A shallow protein surface that mixes charged, polar and greasy groups asks a binder to satisfy several kinds of chemistry at once, with side chains whose spacing is largely fixed by its own backbone. The target here, a ferritin/DPS domain-containing protein from Bacillales, presents such a surface across its helices, and its partner is a helical minibinder of 63 residues. All structures and changes in binding described here come from computation, not from experiment.

The target sequence is: MKEKLIGIVNKQIANWNVLYIKLHNYHWYVKGPQFFTLHTKFEELYNEAALHIDELAERLLALGGKPLATMKEYLAVASVHEAKGNETAEEMVAEIVRDFETMIEELKDGMNYAGEINDETTGDMLLGIHQSLEKHVWMLKSFLG

The starting binder sequence is: QITEEEHYRRSRRDTSAEIASLQRRIAAGEDSPYNLAELAALQGYREELTPKIERLARERAAQ

Co-folded model of the target and the binder:
């Protein structure tokens, strides 16, 4: 069970690193009438990604795990995909929503594993990220209309 | 379960603070369509938290 928890935490580290780069791509390339709102929103999200990456990695070290720390490892493990490079603003938002929904389900699994081994600290951390993602999904879906 | 309920209650308090701050900014003239849309989305999100909190509180009371 601890190995499963370590695996889920590392998958989130990988996902957030892929998203960190994808959100930069979207921040730079978004166009259209919603530019100023989305430009700022994508920046806020990649700044949050950096905080989650650090938090997840430090928790993993405390568990005796080994954080993934190379781009190759992130791409091999992540359940989210890189930017394609030609997304519209609406496609960028929909892609982020899809990614966050995938991660919400994975975080639920991680919280279950943490509960099974009485790791309240890791469970609390994962719940905090999960609730942040639920809020982001609500807000981003409101953009999509 | 208590932890999940506490996180939703914290999110509701934080969202309420965000709403109040944005309402002050809108009243001071920052009333762009984007700020108005953000306010509406935040208010909707806060409303969604109430039934979640009530459900978890009922589940806790039934333990």
């Amino acid at each position: 069970m601890k190995e499963k928890l370590i695996g889920i935490v590392n998958k989130q580290i990988a996902n957030w690193n892929v998203l960190y780069i994808k959100l930069h791509n979207y921040h730079w390339y978004v166009k259209g009438p919603q530019f100023f709102t989305l430009h700022t929103k994508f920046e806020e999200l990649y700044n949050e990604a950096a905080l989650h990456i650090d938090e997840l990695a430090e928790r993993l070290l405390a568990l005796g795990g080994k954080p993934l720390a190379t781009m190759k490892e992130y791409l091999a493990v992540a359940s989210v995909h890189e930017a394609k490079g030609n997304e519209t603003a609406e496609e960028m938002v929909a892609e982020i929503v899809r990614d966050f929904e995938t991660m919400i389900e994975e975080l639920k699994d991680g919280m279950n594993y943490a509960g099974e081994i009485n790791d309240e600290t890791t469970g609390d951390m994962l719940l905090g990220i999960h609730q942040s993602l639920e809020k982001h999904v609500w807000m981003l879906k409101s953009f999509l209309g | 379960q208590i932890t999940e309920e506490e996180h939703y209650r914290r999110s509701r308090r934080d969202t309420s603070a965000e709403i109040a701050s944005l309402q002050r900014r809108i009243a001071a003239g920052e009333d762009s369509p984007y700020n108005l849309a953000e306010l509406a989305a935040l208010q909707g999100y806060r409303e969604e938290l109430t039934p979640k909190i009530e459900r978890l509180a009922r589940e806790r009371a039934a333990q």

In the starting model, the binder's first helix does mostly polar work. E4 and H7 lie against target L127, Y8 hydrogen-bonds to target Q131 and E134, and T15 and E18 both engage target K135. The second helix is more hydrophobic in its contacts: Y34 meets target T37, A41 and L42 rest on target M139, and Y45 and E48 flank target W138. Each design mutates the running best, initially this starting binder.

E18R, in the first helix, lowers predicted affinity sharply. The glutamate forms a salt bridge with target K135, whereas the arginine variant has no reliably modelled binding mode. Replacing an attraction with two neighbouring positive charges is the likely cause.

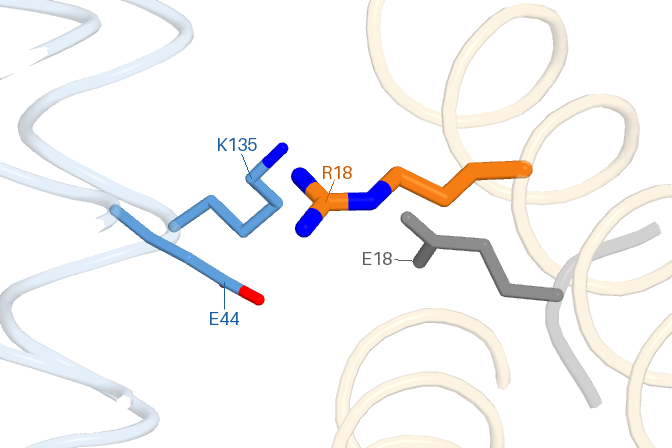
E18R is shown with the old side chain in gray, the new one in orange, and target E44 and K135 in blue. The close-ups each come from a single predicted structure, whose polar contacts are dashed; the text follows the consensus of the predictions, so the two can differ.

With Y8R+G44L+Y45K, computed binding goes far down. The mutations remove one tyrosine from target Q131 and E134 and another from target K135 and W138, while adding bulk beside that tryptophan. No dependable complex emerges, and the three effects cannot be separated here.

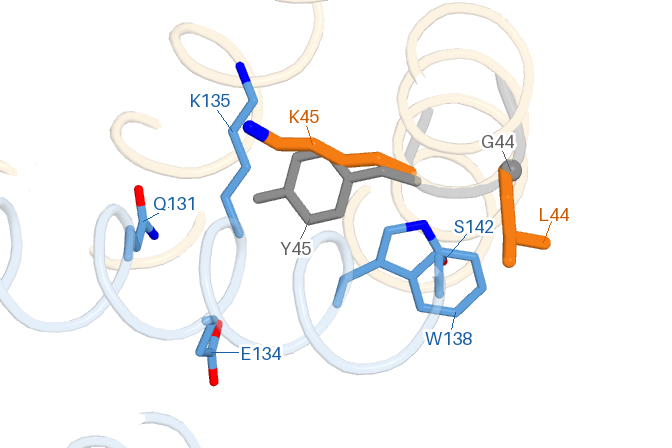
Y45K and G44L are overlaid on the earlier pose, near target Q131, K135 and W138.

H7N+E18H+L42M also gives much lower predicted affinity. Beforehand, H7 lies against target L127 and Q131, E18 pairs with target K135, and L42 touches target M139; afterwards the binder's placement is uncertain. A mostly neutral histidine is plausibly a poor substitute for the carboxylate, though any of the mutations may contribute.

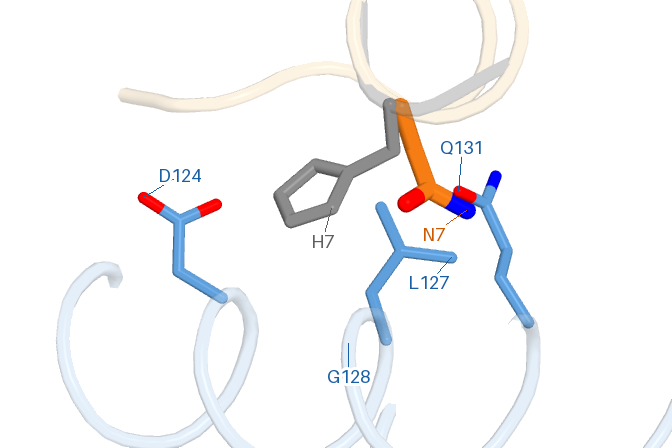
H7N is overlaid on the earlier pose, beside target D124, L127, G128 and Q131.

Y8K increases predicted affinity and becomes the running best. In the first helix, the tyrosine's hydrogen bond to target E134 gives way to a salt bridge. The lysine also hydrogen-bonds to target Q131, as binder Y45 now does. A flexible cation seems to suit this acidic spot better than an aromatic ring.

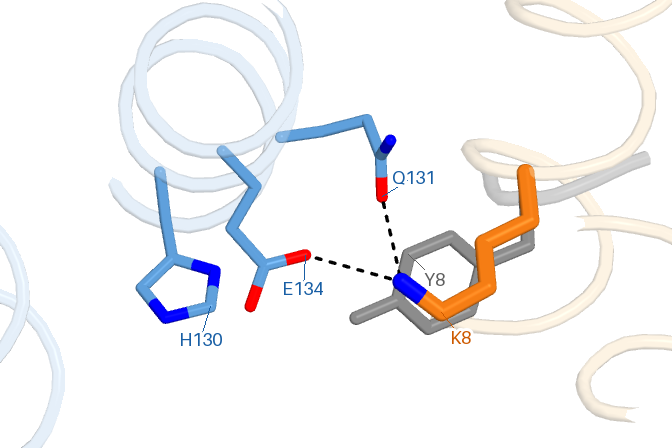
Y8K is shown with target H130, Q131 and E134.

Computed binding goes up with Y34F+E38S+A40K, and all three second-helix mutations are carried forward. Y34 in the preceding model touches target P33 and Q34, but the binder now shifts, and F34 settles among target T37, T40, K41 and F143. S38 only grazes the target, and K40 makes no lasting contact. Binder A37 gains target F143 and binder R10 gains a salt bridge to target D124, while H7, K8 and T15 lose hydrogen bonds. Removing the hydroxyl may let the ring bury itself more readily, but no design isolates that effect.

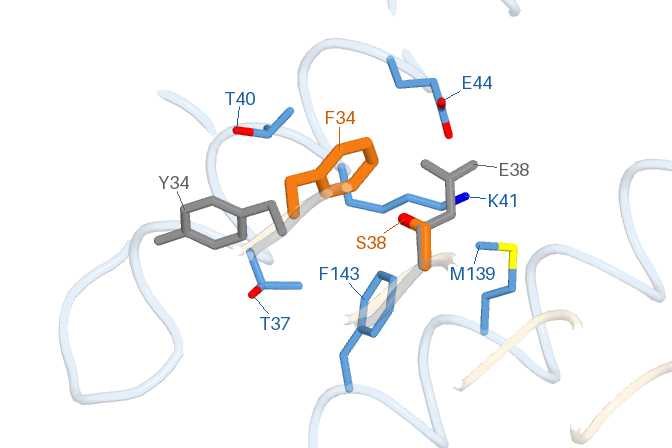
Y34F and E38S are shown near target T37, T40, K41, M139 and F143, with the old binder laid onto the new pose.

E18D+A37G+L42F ranks far worse. It shortens the acid facing target K135, removes the methyl against target F143, and enlarges the leucine lying on target K135 and M139. The resulting structure is too uncertain to show which matters most.

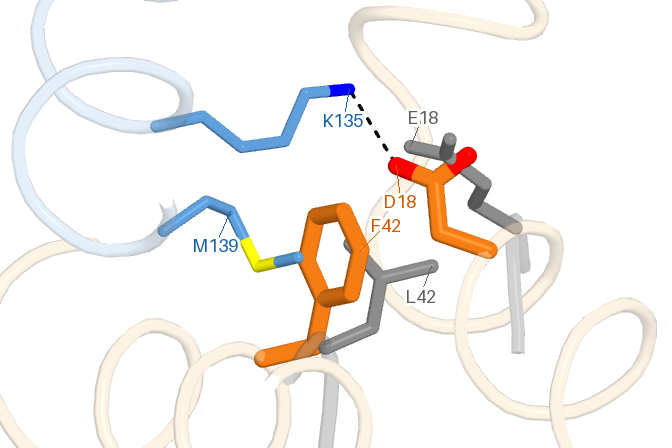
L42F and E18D are shown with target K135 and M139.

For H7F+S38D+A41N, predicted affinity decreases steeply. H7 ordinarily meets target L127 and Q131, while S38 and A41 sit by target M139. The variant has no trustworthy pose, but an acid and an amide would probably be costly to strip of water beside that nonpolar patch.

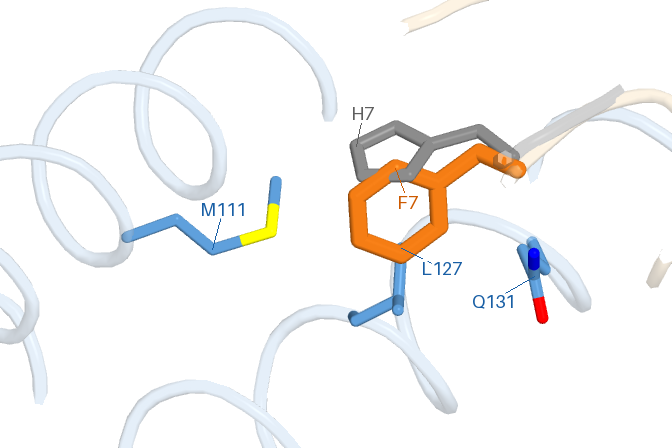
H7F is overlaid on the earlier pose, near target M111, L127 and Q131.

I2K+D14N+L42V brings a large fall in computed binding. In the running best, I2 and D14 only brush target L127 and Q131, respectively, whereas L42 sits against target K135 and M139. The shorter valine may fail to reach them, although this remains a guess without a credible model of the complex.

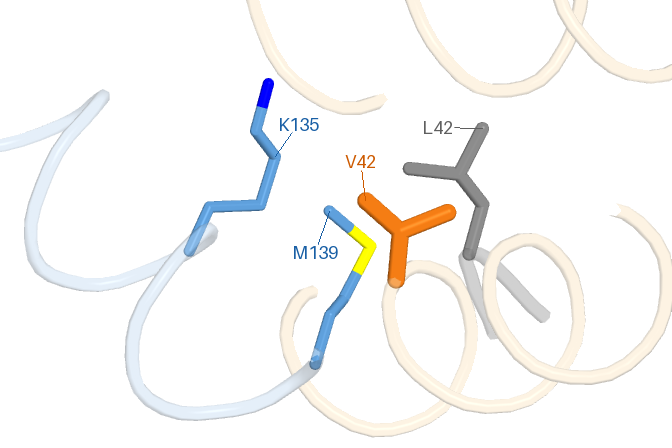
L42V is shown beside target K135 and M139.

E18D alone makes predicted affinity much lower. Aspartate keeps the salt bridge to target K135, but the binder moves: R10 loses target D124 and Q131, and F34 loses target K41, although H7 and K8 regain hydrogen bonds. One reading is that holding the bridge with a side chain one methylene shorter pulls the rest of the interface out of register. Charge alone appears insufficient.

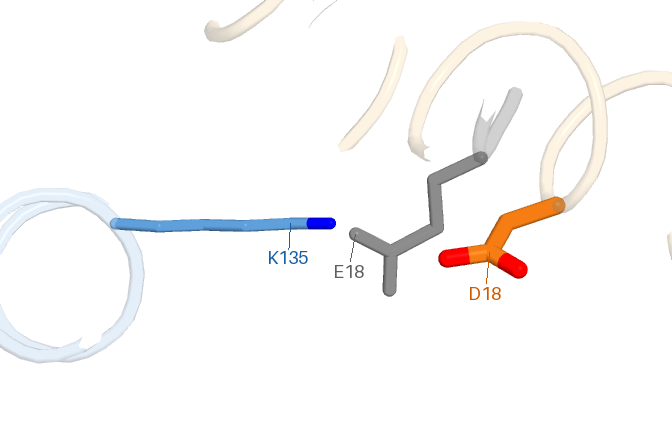
E18D is shown with target K135.

With Q1R+T15V+R25K, predicted affinity is higher, and this design becomes the running best. R1, in the terminal loop, reaches target G115, where glutamine has no stable contact. In the first helix, V15 lightly touches target K135 and K25 stays clear of the interface. Elsewhere, binder P33 gains target F36 and R10 leaves target Q131. These modest changes do not single out a responsible mutation.

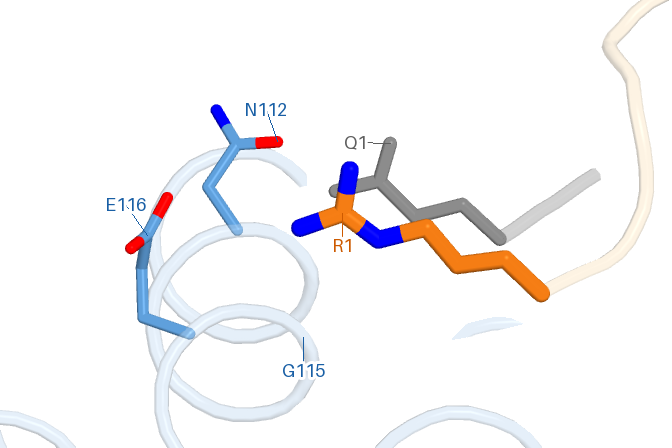
Q1R is shown near target N112, G115 and E116.

L22V leaves computed binding essentially unchanged and is not kept. Neither side chain at this first-helix position holds a contact with the target, which fits the result, although binder F34 slips away from target F143.

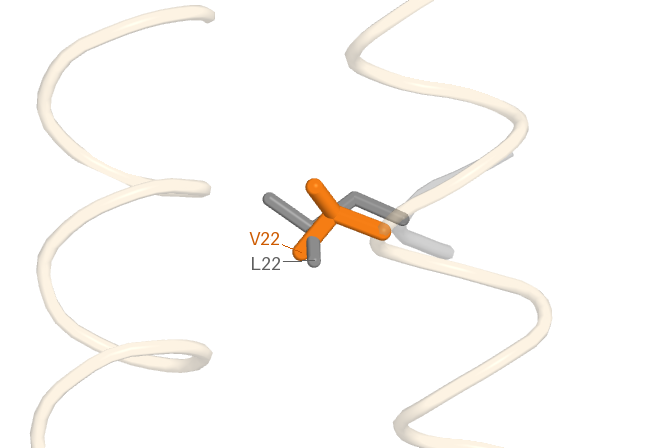
L22V is shown, with no target residue near enough to draw.

A37G decreases predicted affinity greatly. The alanine methyl rests on target F143, and glycine offers nothing in its place. Binder P33 and F34 also lose target F36 and F143, respectively, and A41 loses its backbone hydrogen bond to target W138. The methyl probably helps seat this stretch of the second helix, which glycine may also make more flexible.

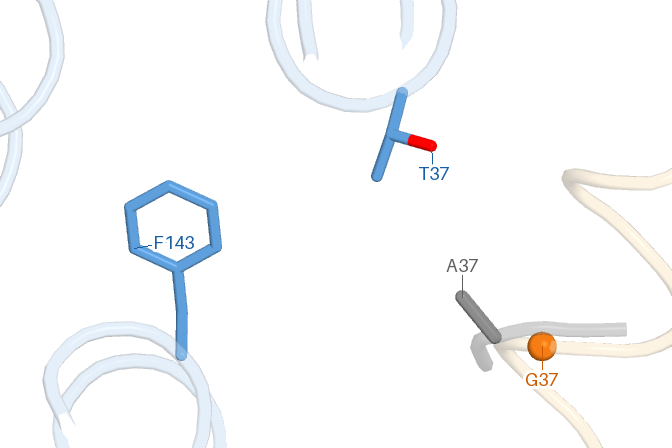
A37G is shown with target T37 and F143.

K8G+E18Q+L42D ranks far below the running best. It removes the charges that pair with target E134 and K135 and puts a carboxylate where leucine covers target M139. Each is a plausible liability, and the binder can no longer be placed with confidence.

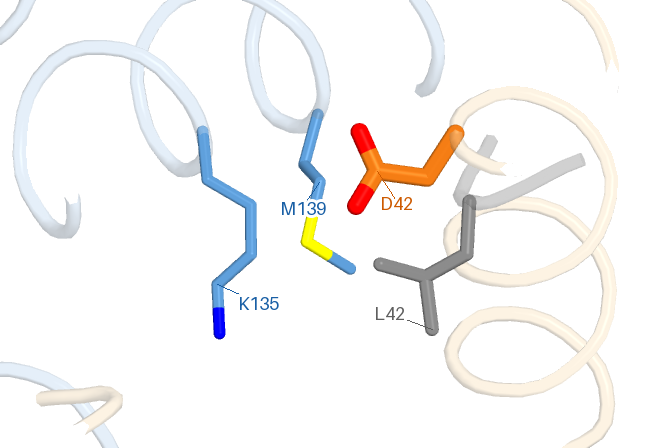
L42D is overlaid on the earlier pose, beside target K135 and M139.

Computed binding goes down sharply with G44L. Glycine scarcely meets target W138, while leucine lies directly against it. Further along the second helix, however, F34 and A37 lose target F143 and P33 loses target F36, as F34 picks up target E44. The added bulk seems to lever the helix out of its seat, so a new contact need not be a net gain.

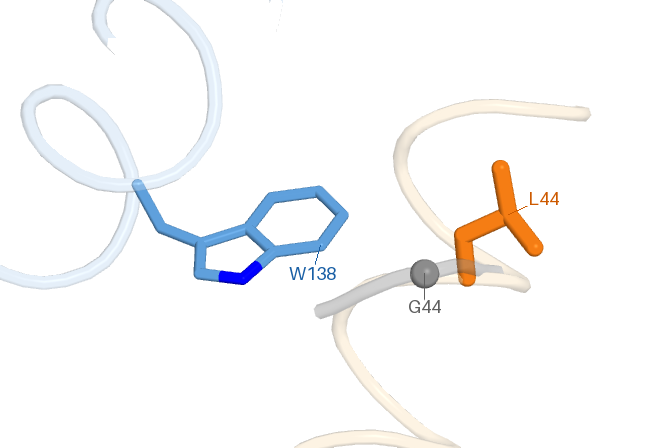
G44L is shown beside target W138.

A37I+A41F+E48W gives far lower predicted affinity. F41 reaches target M139 and F143, and W48 stays on target W138, but I37 leaves target F143 and only skims target T37. Binder P33, F34 and L42 lose contacts as well. The pattern resembles that of G44L and suggests too much volume on a closely fitted face.

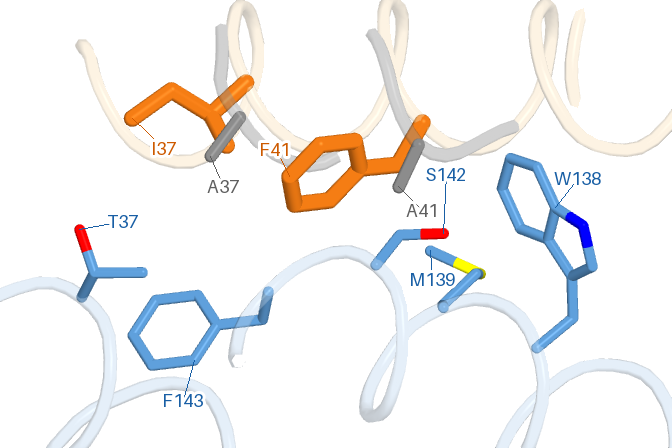
A41F and A37I are shown with target T37, W138, M139, S142 and F143.

A41V decreases predicted affinity, though less severely. Valine keeps target M139 and adds target S142 and F143, but the backbone hydrogen bond to target W138 disappears, as does the contact between binder P33 and target F36. Even a small branched side chain may prevent the close approach that alanine allows.

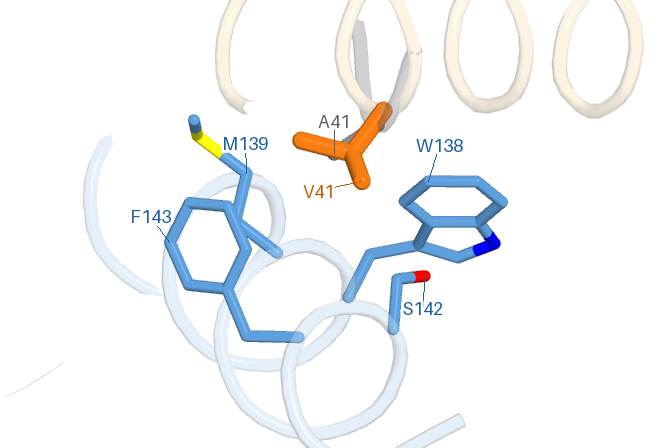
A41V is shown among target W138, M139, S142 and F143.

With R10N+F34R+E48D, computed binding drops a long way. The mutations remove the cation paired with target D124, shorten the side chain lying on target W138, and replace the phenyl ring near target K41 and F143 with a positive charge. Any of these could hurt, and no reliable arrangement is found to distinguish them.

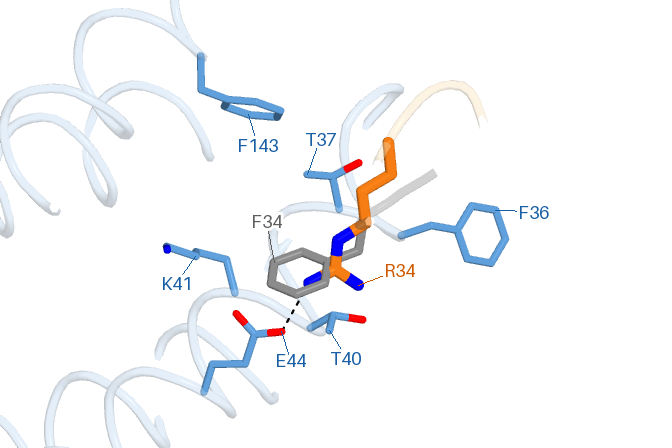
F34R is shown near target F36, T37, T40, K41, E44 and F143.

R1L leaves predicted affinity about level, so the running best retains arginine. Leucine keeps the contact with target G115 and adds target M111 and G123. The extra contacts bring no evident benefit, and a positive charge appears unnecessary at this terminus.

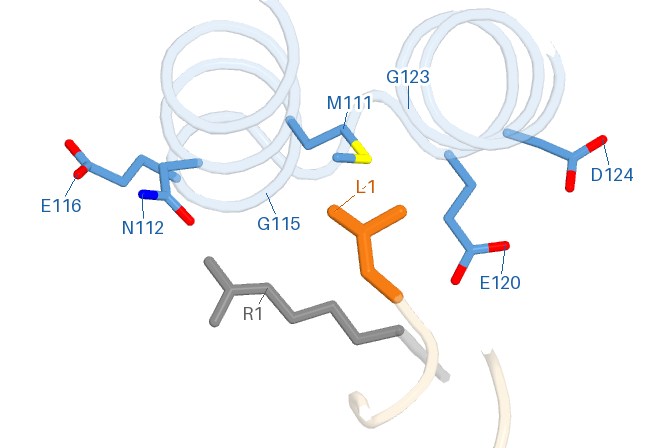
R1L is shown with nearby target residues, including M111, G115 and G123.

R10M+E18Y+A37G ranks much worse. It takes away the salt-bridge partners of target D124 and K135 along with the methyl on target F143, leaving no well-defined complex. A37G is heavily penalized by itself, so the share of the other two mutations is unknown.

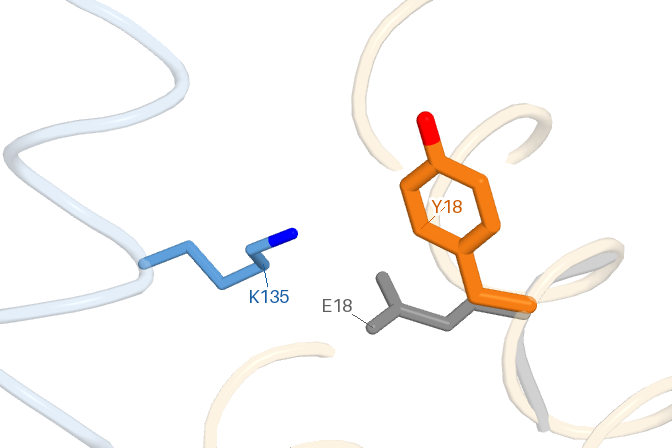
E18Y is overlaid on the earlier pose, beside target K135.

The best design overall is Q1R+Y8K+T15V+R25K+Y34F+E38S+A40K, with a confidently modelled interface and far higher predicted affinity than the starting binder.

Its sequence is: RITEEEHKRRSRRDVSAEIASLQRKIAAGEDSPFNLASLKALQGYREELTPKIERLARERAAQ

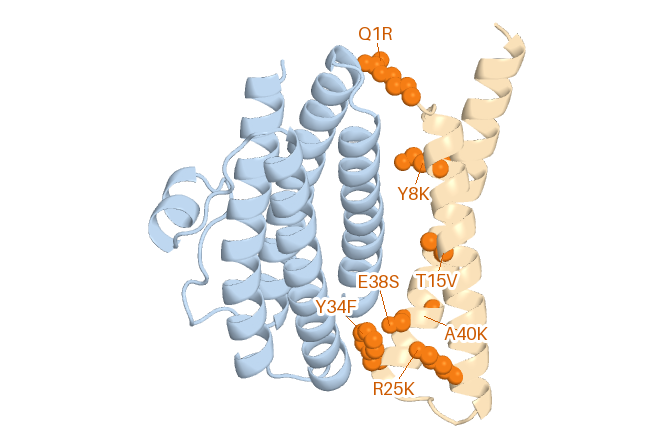
The whole final complex is shown with the target in pale blue, the binder in pale orange, and side chains that differ from the start as orange spheres.

The predictions favor a binder that meets this target with complementary charges on one helix and a close, largely nonpolar fit on the other. On the first helix, K8, R10 and E18 pair with target E134, D124 and K135, respectively, while H7 lies across target L127 and Q131. Single mutations support lysine over tyrosine at position 8, and glutamate at position 18, where both charge and reach seem to count. The role of R10 is inferred mainly from its contacts.

On the second helix, the favored arrangement puts F34 among target T37, T40, K41 and F143, L42 on target M139, and Y45 and E48 against target W138, although none of these positions is tested alone. Between them, the predictions call for small residues: alanine at 37 and 41, and glycine at 44. Binder positions 1 and 22 tolerate the substitutions tried. The changes to avoid are reversing or shortening the acid at 18, removing the methyl at 37, and adding bulk where the second helix approaches target W138 and F143.